Nanobody variants against a bacterial WbqC family protein

The nanobody covers a mixed surface on its target, a bacterial WbqC family protein: a hydrophobic patch, a glycine-rich loop leading to a glutamate, and a tryptophan with basic neighbors. All structures and binding outcomes here are computed, not measured.

Target sequence: MKVAIMQPYFFPYIGYFQLLNEVDTFVIYDDIEYTKKGWINRNRLQLNGKEFMFTLPLKKASDYLPVNQRELANSWVKDKNKLLNKISSTYQNAPYFETVWPLVVNIFNCTHINLFDFIFNSITELTKWFNIQTNLVVSSSLKYNSELKAHDKVINLCQALNTIEYINPIGGLELYNKQDFINNDLKLTFINPILKSYSQSATPFLSHLSILDVIMYNSHEEVKRIINEDFELL

Starting nanobody: QVQLQESGGGLVQAGGSLRLSCTTSGFTFSDYAGSWFRQAPGEEREFVGRIGLGSDDTRYADSVKGRFTISRDNAKNTFYLQMNSLKTEDTAVYYCAASNEALMRIYWGQGTQVTVSS

A model of the two together, with the target as the first chain:
């Protein structure tokens, strides 16, 4: 059994789905602290050929509260409509806009106020859209030592799941030691996306945008192929 | 074009100090962690240290704790490795890297030679 463990990200970079598809069980942290200026509640699209950061607005609360205790701001309904207008204006001429737009609207119209539940719905809907069969698990539903930090927390979670292989994004290469995993009867593997440019309206090409840009400019079958193939395991 | 460029490498006597710089361009460095790795001839690349998005979010390999310090200057798109009390076993090519786990990205520099003579 292969496992990955990740923070909840709203409309993440396609590598998130490459990782999700590569494992048997994908654990999503709901009980970790919200990280200011992280990627939980924000991501990048293009607007007029340039990067555009969008953000889910949050109610004021302690930065030390876990993600599952944070809420969308009261302004979200209005902010949502403004953001949807920007997205439609940006992508209305994209080849797959008509196919993708209903999915985007459905996700944005999710009625959850809780930040984790709102983002988890988006991950579930996108996972279903890509026909990915991976078992999604919420970290708080597992019996593990949540007071452990980083590397030890991951090992403890893997042990709670009786897994033998943990796959991490390449961006965390410095966080984990393969020998420590071996010492705990685990294989540590890293996934590294190997992505090609595609026919995007921006010139020059803007890489590493939200999955939303990818599904607007690539066929459903090509996106599924990218998710299954365009990476390496190290 | 994404680029990481190391500078400040060279020859130094054991017990001495050296400061490496990694200047970044072509991406928003403030969104990335900065890391240093090193590789001696015939050996695997090994982790030296990391600085996260916050200046107090640092981590070091046991072999360099207390001797090396990482810092960053987001206004200059640059991060640093201050190496003190250098030992001959610190001789290696030093690589900087910038990483973001959410974007599943790691960018590497070209490397700079550090040679510590006895």
């Amino acid at each position: 059994m292969k496992v990955a463990i990740m923070q909840p990200y709203f409309f993440p970079y396609i590598g998130y789905f490459q990782l999700l598809n590569e494992v048997d069980t994908f654990v999503i942290y709901d009980d970790i602290e919200y990280t200011k200026k992280g990627w939980i509640n924000r991501n990048r699209l293009q607007l007029n050929g340039k990067e555009f950061m969008f953000t889910l607005p949050l109610k004021k609360a302690s930065d030390y509260l876990p993600v599952n205790q944070r809420e969308l701001a009261n302004s979200w309904v209005k902010d949502k409509n403004k953001l949807l207008n920007k997205i439609s204006s940006t992508y209305q001429n994209a080849p797959y806009f008509e196919t993708v737009w209903p999915l985007v609207v459905n996700i944005f119209n999710c009625t959850h106020i809780n930040l984790f539940d709102f983002i988890f719905n988006s991950i579930t809907e996108l996972t279903k859209w890509f026909n990915i069969q991976t078992n999604l698990v919420v970290s708080s539903s597992l019996k593990y030592n949540s007071e452990l930090k980083a590397h030890d927390k991951v090992i403890n979670l893997c042990q709670a799941l009786n897994t033998i292989e943990y796959i991490n994004p390449i961006g965390g290469l410095e966080l984990y030691n393969k020998q420590d995993f071996i010492n705990n009867d685990l294989k540590l593997t890293f996934i590294n996306p190997i992505l090609k440019s595609y026919s995007q309206s921006a010139t020059p090409f803007l890489s590493h945008l939200s999955i939303l840009d990818v599904i607007m400019y690539n066929s459903h079958e090509e996106v599924k192929r990218i998710i299954n193939e365009d990476f390496e395991l190290l | 074009q994404v680029q990481l460029q190391e500078s400040g490498g060279g020859l130094v006597q054991a017990g001495g100090s050296l400061r490496l710089s990694c200047t970044t361009s072509g991406f928003t460095f403030s969104d990335y962690a900065g890391s240093w790795f090193r590789q001696a001839p015939g050996e695997e690349r090994e982790f030296v240290g990391r600085i996260g998005l916050g200046s107090d979010d640092t981590r070091y390999a046991d072999s360099v704790k207390g001797r090396f310090t990482i810092s960053r200057d987001n206004a200059k798109n640059t991060f640093y490795l201050q190496m003190n009390s250098l030992k001959t076993e610190d001789t290696a090519v030093y690589y900087c890297a910038a990483s973001n786990e959410a974007l599943m990205r790691i960018y590497w520099g070209q490397g700079t030679q550090v040679t510590v003579s006895s």

Numbering is sequential along each chain, not by an antibody scheme. Every substitution is made in the parent, the best binder so far, and is carried forward only if the mutant improves on it.

Could S in place of R at position 105 cost the binder some grip? This CDR3 arginine lies against target H208 and hydrogen-bonds to it. No, the predicted grip tightens, and the mutant becomes the parent. Serine only grazes target I170, G171 and H208, so a small side chain may matter more here than the hydrogen bond.

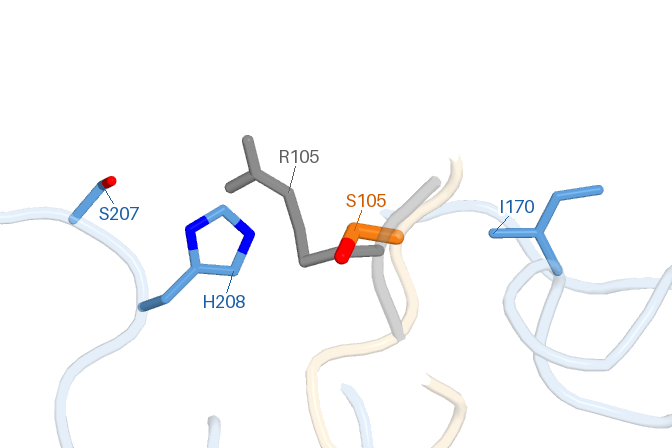
R to S at position 105, with the old side chain gray, the new one orange and target I170, S207 and H208 blue. In every panel, a dashed line is a polar contact in that particular model; the discussion ignores those that don't recur across predictions.

Does binding get worse or better with T to D at position 28 and R to K at position 50? The threonine brushes target R44, while the arginine rests on target E174 and L175, forming a salt bridge with the glutamate. Far worse, the prediction says. No reliable pose emerges. Lysine may lack the reach and hydrogen-bonding geometry of arginine, but either substitution could be responsible.

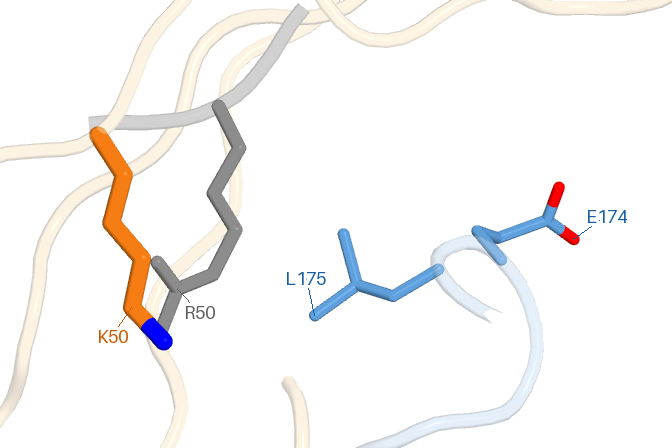
R to K at position 50, beside target E174 and L175.

Would you expect A to G at position 33 and I to F at position 106 to loosen the hold? The alanine just reaches target E174, and the isoleucine lies against target I170 and L173. Yes, the computed hold loosens greatly. The binder cannot be placed with confidence. Glycine may make CDR1 too flexible, or the ring may crowd the target loop.

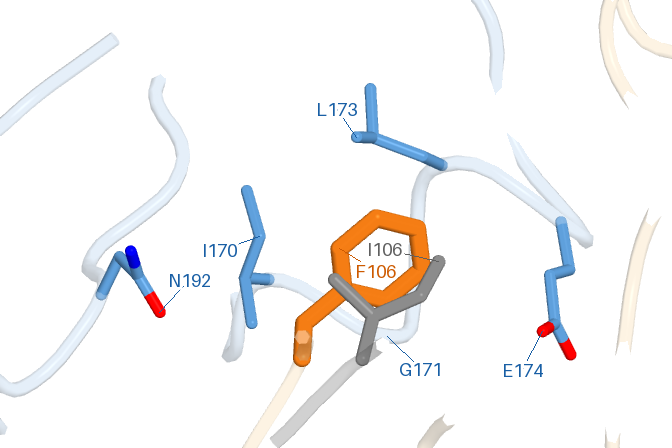
I to F at position 106, near target I170, L173 and E174.

Could G to D at position 54, a CDR2 site with no lasting target contact, cost some grip? No, the modelled grip tightens, and the parent takes on the substitution. Aspartate makes no steady contact in this mutant either, so the contacts leave the gain unexplained.

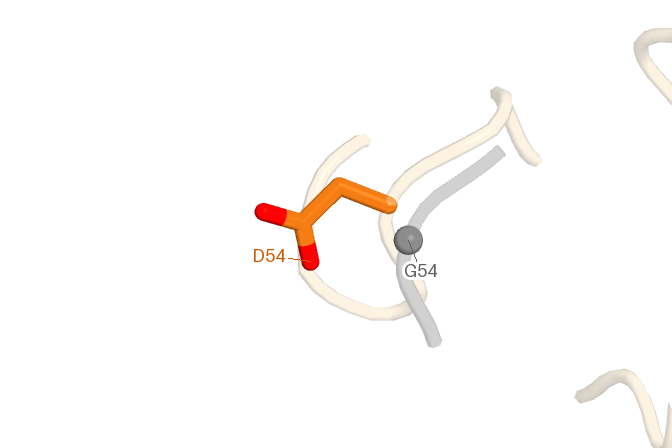
G to D at position 54, with no target residue close enough to draw.

Is binding worse or better with L to W at position 103 and S to Q at position 105? The leucine sits against target W39 and H208, and the serine skims target I170, G171 and H208. Much worse, by prediction. There is no dependable pose to inspect, but both substitutions add bulk to CDR3, which may fit poorly.

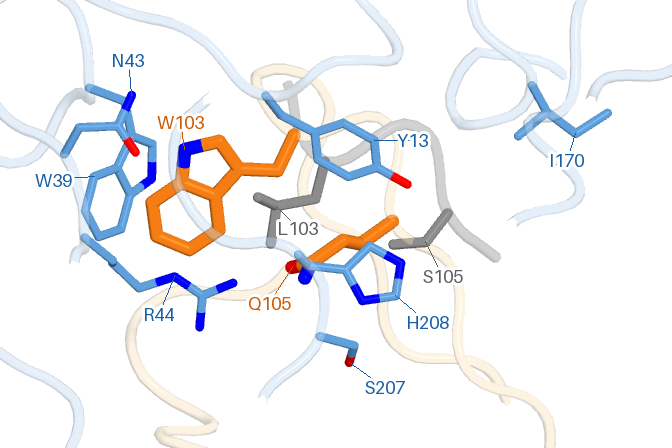
L to W at position 103 and S to Q at position 105, near target Y13, W39, I170 and H208.

Would L to W at position 103 alone, replacing the leucine on target W39 and H208, loosen the hold? Yes, the predicted hold loosens sharply. Again no convincing pose forms, suggesting that tryptophan's double ring is too large for this site.

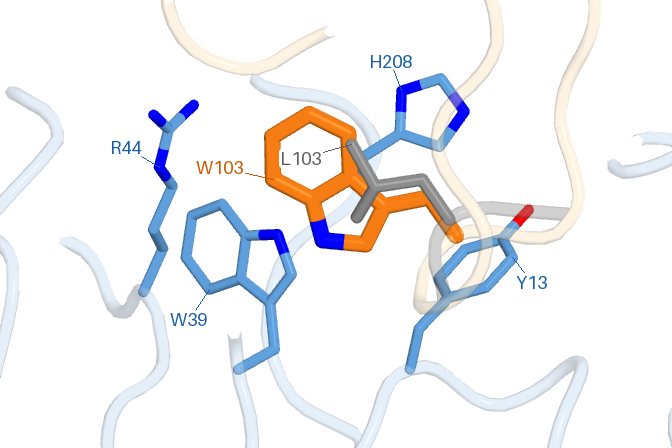
L to W at position 103, among target Y13, W39, R44 and H208.

Could S to Q at position 105 alone cost any grip, when serine touches target I170, G171 and H208 so lightly? Yes, the computed grip weakens greatly. Glutamine hydrogen-bonds to target H208, while binder D31 loses a salt bridge with target R44. Arginine and glutamine both make that hydrogen bond and both trail serine, which points to a preference for small size.

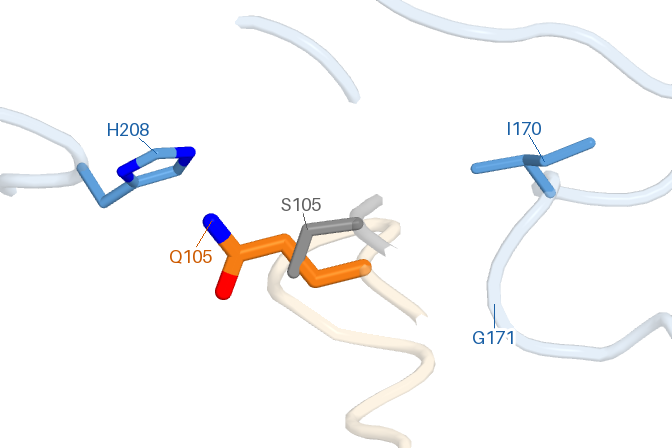
S to Q at position 105, beside target I170, G171 and H208.

Does binding get worse or better with E to D at position 101? This CDR3 glutamate hydrogen-bonds to target N168 and lies along G171 and G172. Far worse, in the model. Aspartate only brushes target M6 and G171, binder S99 loses its contacts with target G171, and binder I106 leaves target L173. One carbon shorter, the side chain probably cannot anchor the loop.

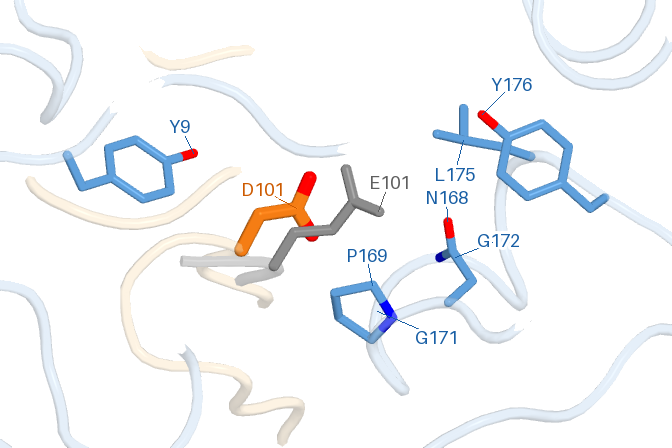
E to D at position 101, near target N168, G171 and G172.

Would you expect R to V at position 59 and L to V at position 103 to loosen the hold? The arginine grazes target L175, and the leucine contacts target W39 and H208. Yes, a large loss is predicted. Binder V59 has no steady partner, V103 meets target Y13 and H208 but leaves W39, and binder E101 loses target N168 and G171. The shorter branch at 103 may unseat CDR3, though the pair does not isolate it.

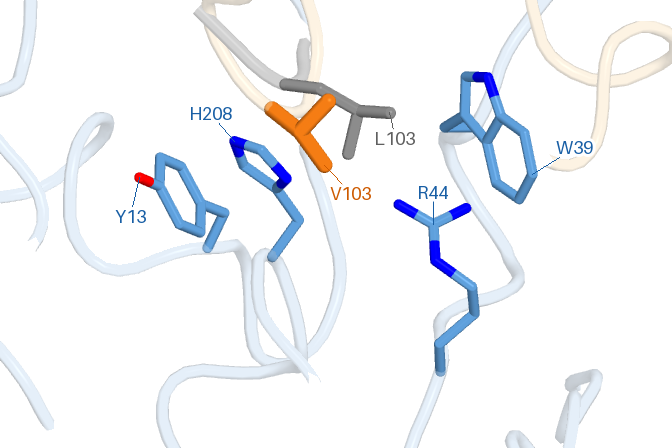
L to V at position 103, among target Y13, W39, R44 and H208.

Could R to V at position 59 with M to F at position 104 cost some grip? The arginine skims target L175, while the methionine occupies the patch formed by target Y13, G15, Y16, L19, P169 and P193. No, the predicted grip tightens, and both substitutions join the parent. Phenylalanine keeps those contacts and adds target M6 and I191, and binder S35 gains a hydrogen bond to target E174. Valine has no lasting contact, so fuller hydrophobic packing is a plausible reason, though neither substitution can be credited alone.

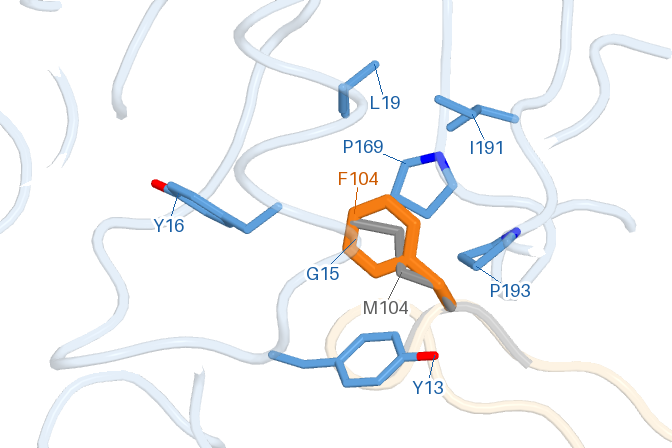
M to F at position 104, among target Y13, Y16, L19, P169, I191 and P193.

Is binding worse or better with D to K at position 31, where the CDR1 aspartate forms a salt bridge with target R44? Worse, as computed. Lysine sits near target R42, likely exchanging attraction for repulsion.

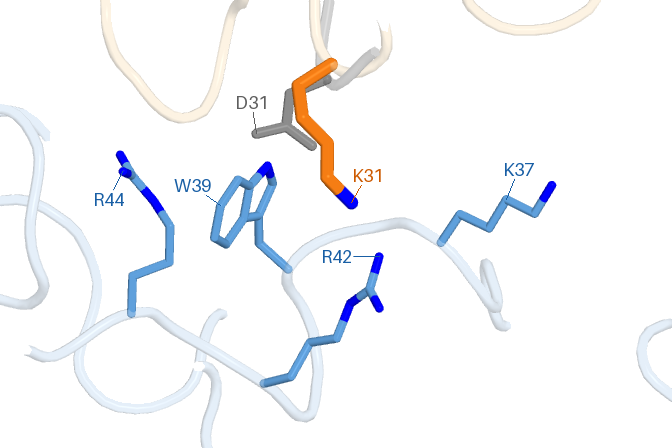
D to K at position 31, near target K37, W39, R42 and R44.

Would L to P at position 53 and S to D at position 55 loosen the hold? The leucine just reaches target K37, and the serine has no regular partner. No, the predicted hold is about the same, and the parent stays. Neither new residue keeps a target contact, which may explain the tolerance at these CDR2 sites.

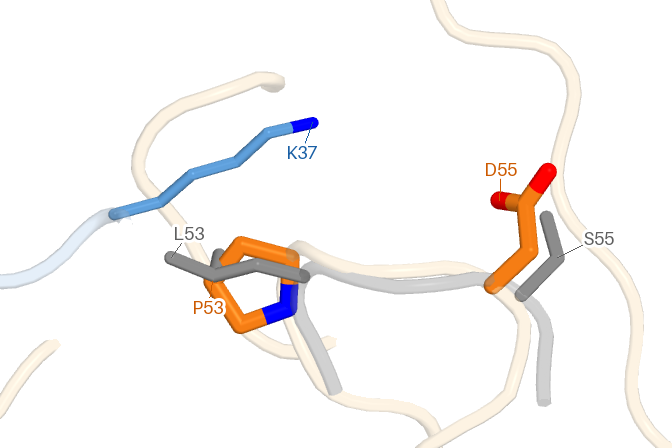
L to P at position 53 and S to D at position 55, with target K37.

Could I to D at position 106, replacing the isoleucine against target L173, cost some grip? Yes, the modelled grip loosens. Aspartate contacts target I170 but lies near the like charge of E174. Repulsion and lost hydrophobic contact seem to outweigh two gains: binder E101 against target P169, and a hydrogen bond from binder S105 to target H208.

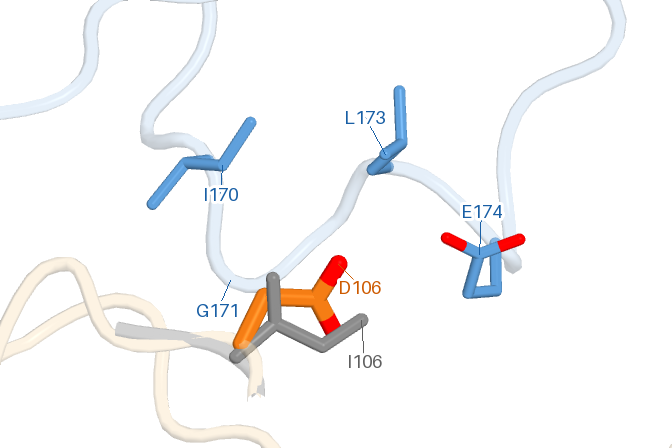
I to D at position 106, beside target I170, L173 and E174.

Does binding get worse or better with N to K at position 100, where asparagine lightly touches target W39 and G171? Much worse, by prediction. Lysine forms a salt bridge with target E51 but approaches the positive R44, and the pose shifts. Binder E44 pairs with target K178, and binder F37 slides from target E174 to L173. Binder D31 and S35 lose their bonds to target R44 and E174, respectively. The new salt bridges apparently cannot repay the disruption.

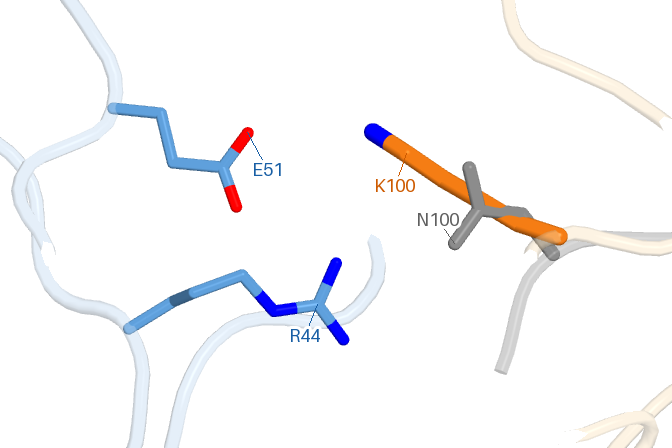
N to K at position 100, with the old binder laid onto the new pose near target R44 and E51.

Would you expect F to L at position 104 to loosen the hold? The ring spans the target's hydrophobic patch, including M6, Y16 and I191. Yes, the computed hold loosens drastically. No trustworthy pose remains. Leucine is hydrophobic too, but probably lacks the reach of phenylalanine or methionine.

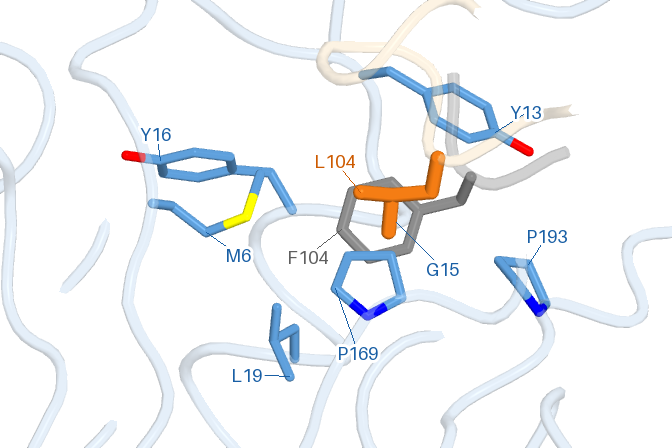
F to L at position 104, among target M6, Y13, Y16, L19, P169 and P193.

Could R to E at position 50 and S to K at position 99 cost some grip? The arginine pairs with target E174 and leans on L175, while the serine hydrogen-bonds to target E174 and the G171 backbone. Yes, the predicted grip loosens severely. Binder E50 has no steady contact, and K99 only grazes target G171 and L175. Binder S35 and E101 lose their hydrogen bonds, and D31 nears the like charge of target E51. Despite some new packing elsewhere, dismantling the network around target E174 is the likely cause, with each substitution's share unknown.

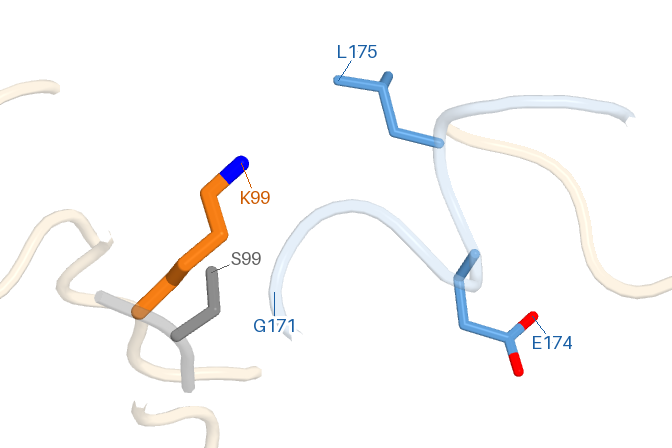
S to K at position 99, near target G171, E174 and L175.

The best design carries G to D at position 54, R to V at position 59, M to F at position 104 and R to S at position 105. It is predicted to bind far better than the starting nanobody.

Its sequence: QVQLQESGGGLVQAGGSLRLSCTTSGFTFSDYAGSWFRQAPGEEREFVGRIGLDSDDTVYADSVKGRFTISRDNAKNTFYLQMNSLKTEDTAVYYCAASNEALFSIYWGQGTQVTVSS

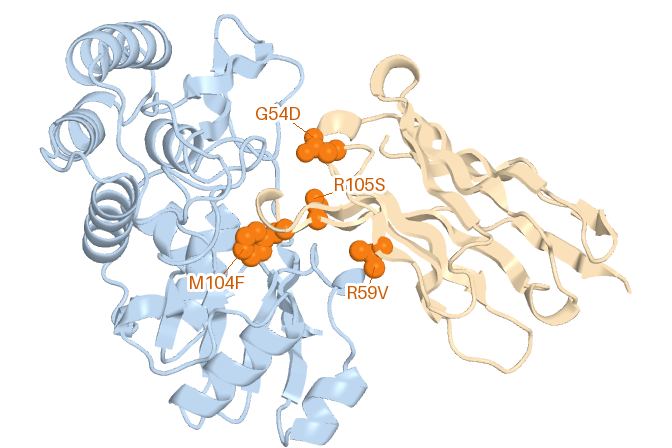
The whole final complex, with the target pale blue, the binder pale orange and side chains that differ from the start as orange spheres.

The predictions favor an interface led by CDR3. They prefer phenylalanine at 104 in the target's hydrophobic patch, leucine at 103 against target W39 and H208, a small serine at 105, and isoleucine at 106 on target L173. Position 101 appears to need glutamate's length to reach target N168.

Around target E174, the favored design keeps a salt bridge from binder R50, hydrogen bonds from S35 and S99, and packing from F37. Acidic side chains suit the basic region, where binder D31 pairs with target R44 and, in the final model, binder D54 pairs with target K37. The predictions argue against lysine at 31 or 100, negative charge at 106, extra bulk at 103 or 105, and shorter side chains at 101 or 104.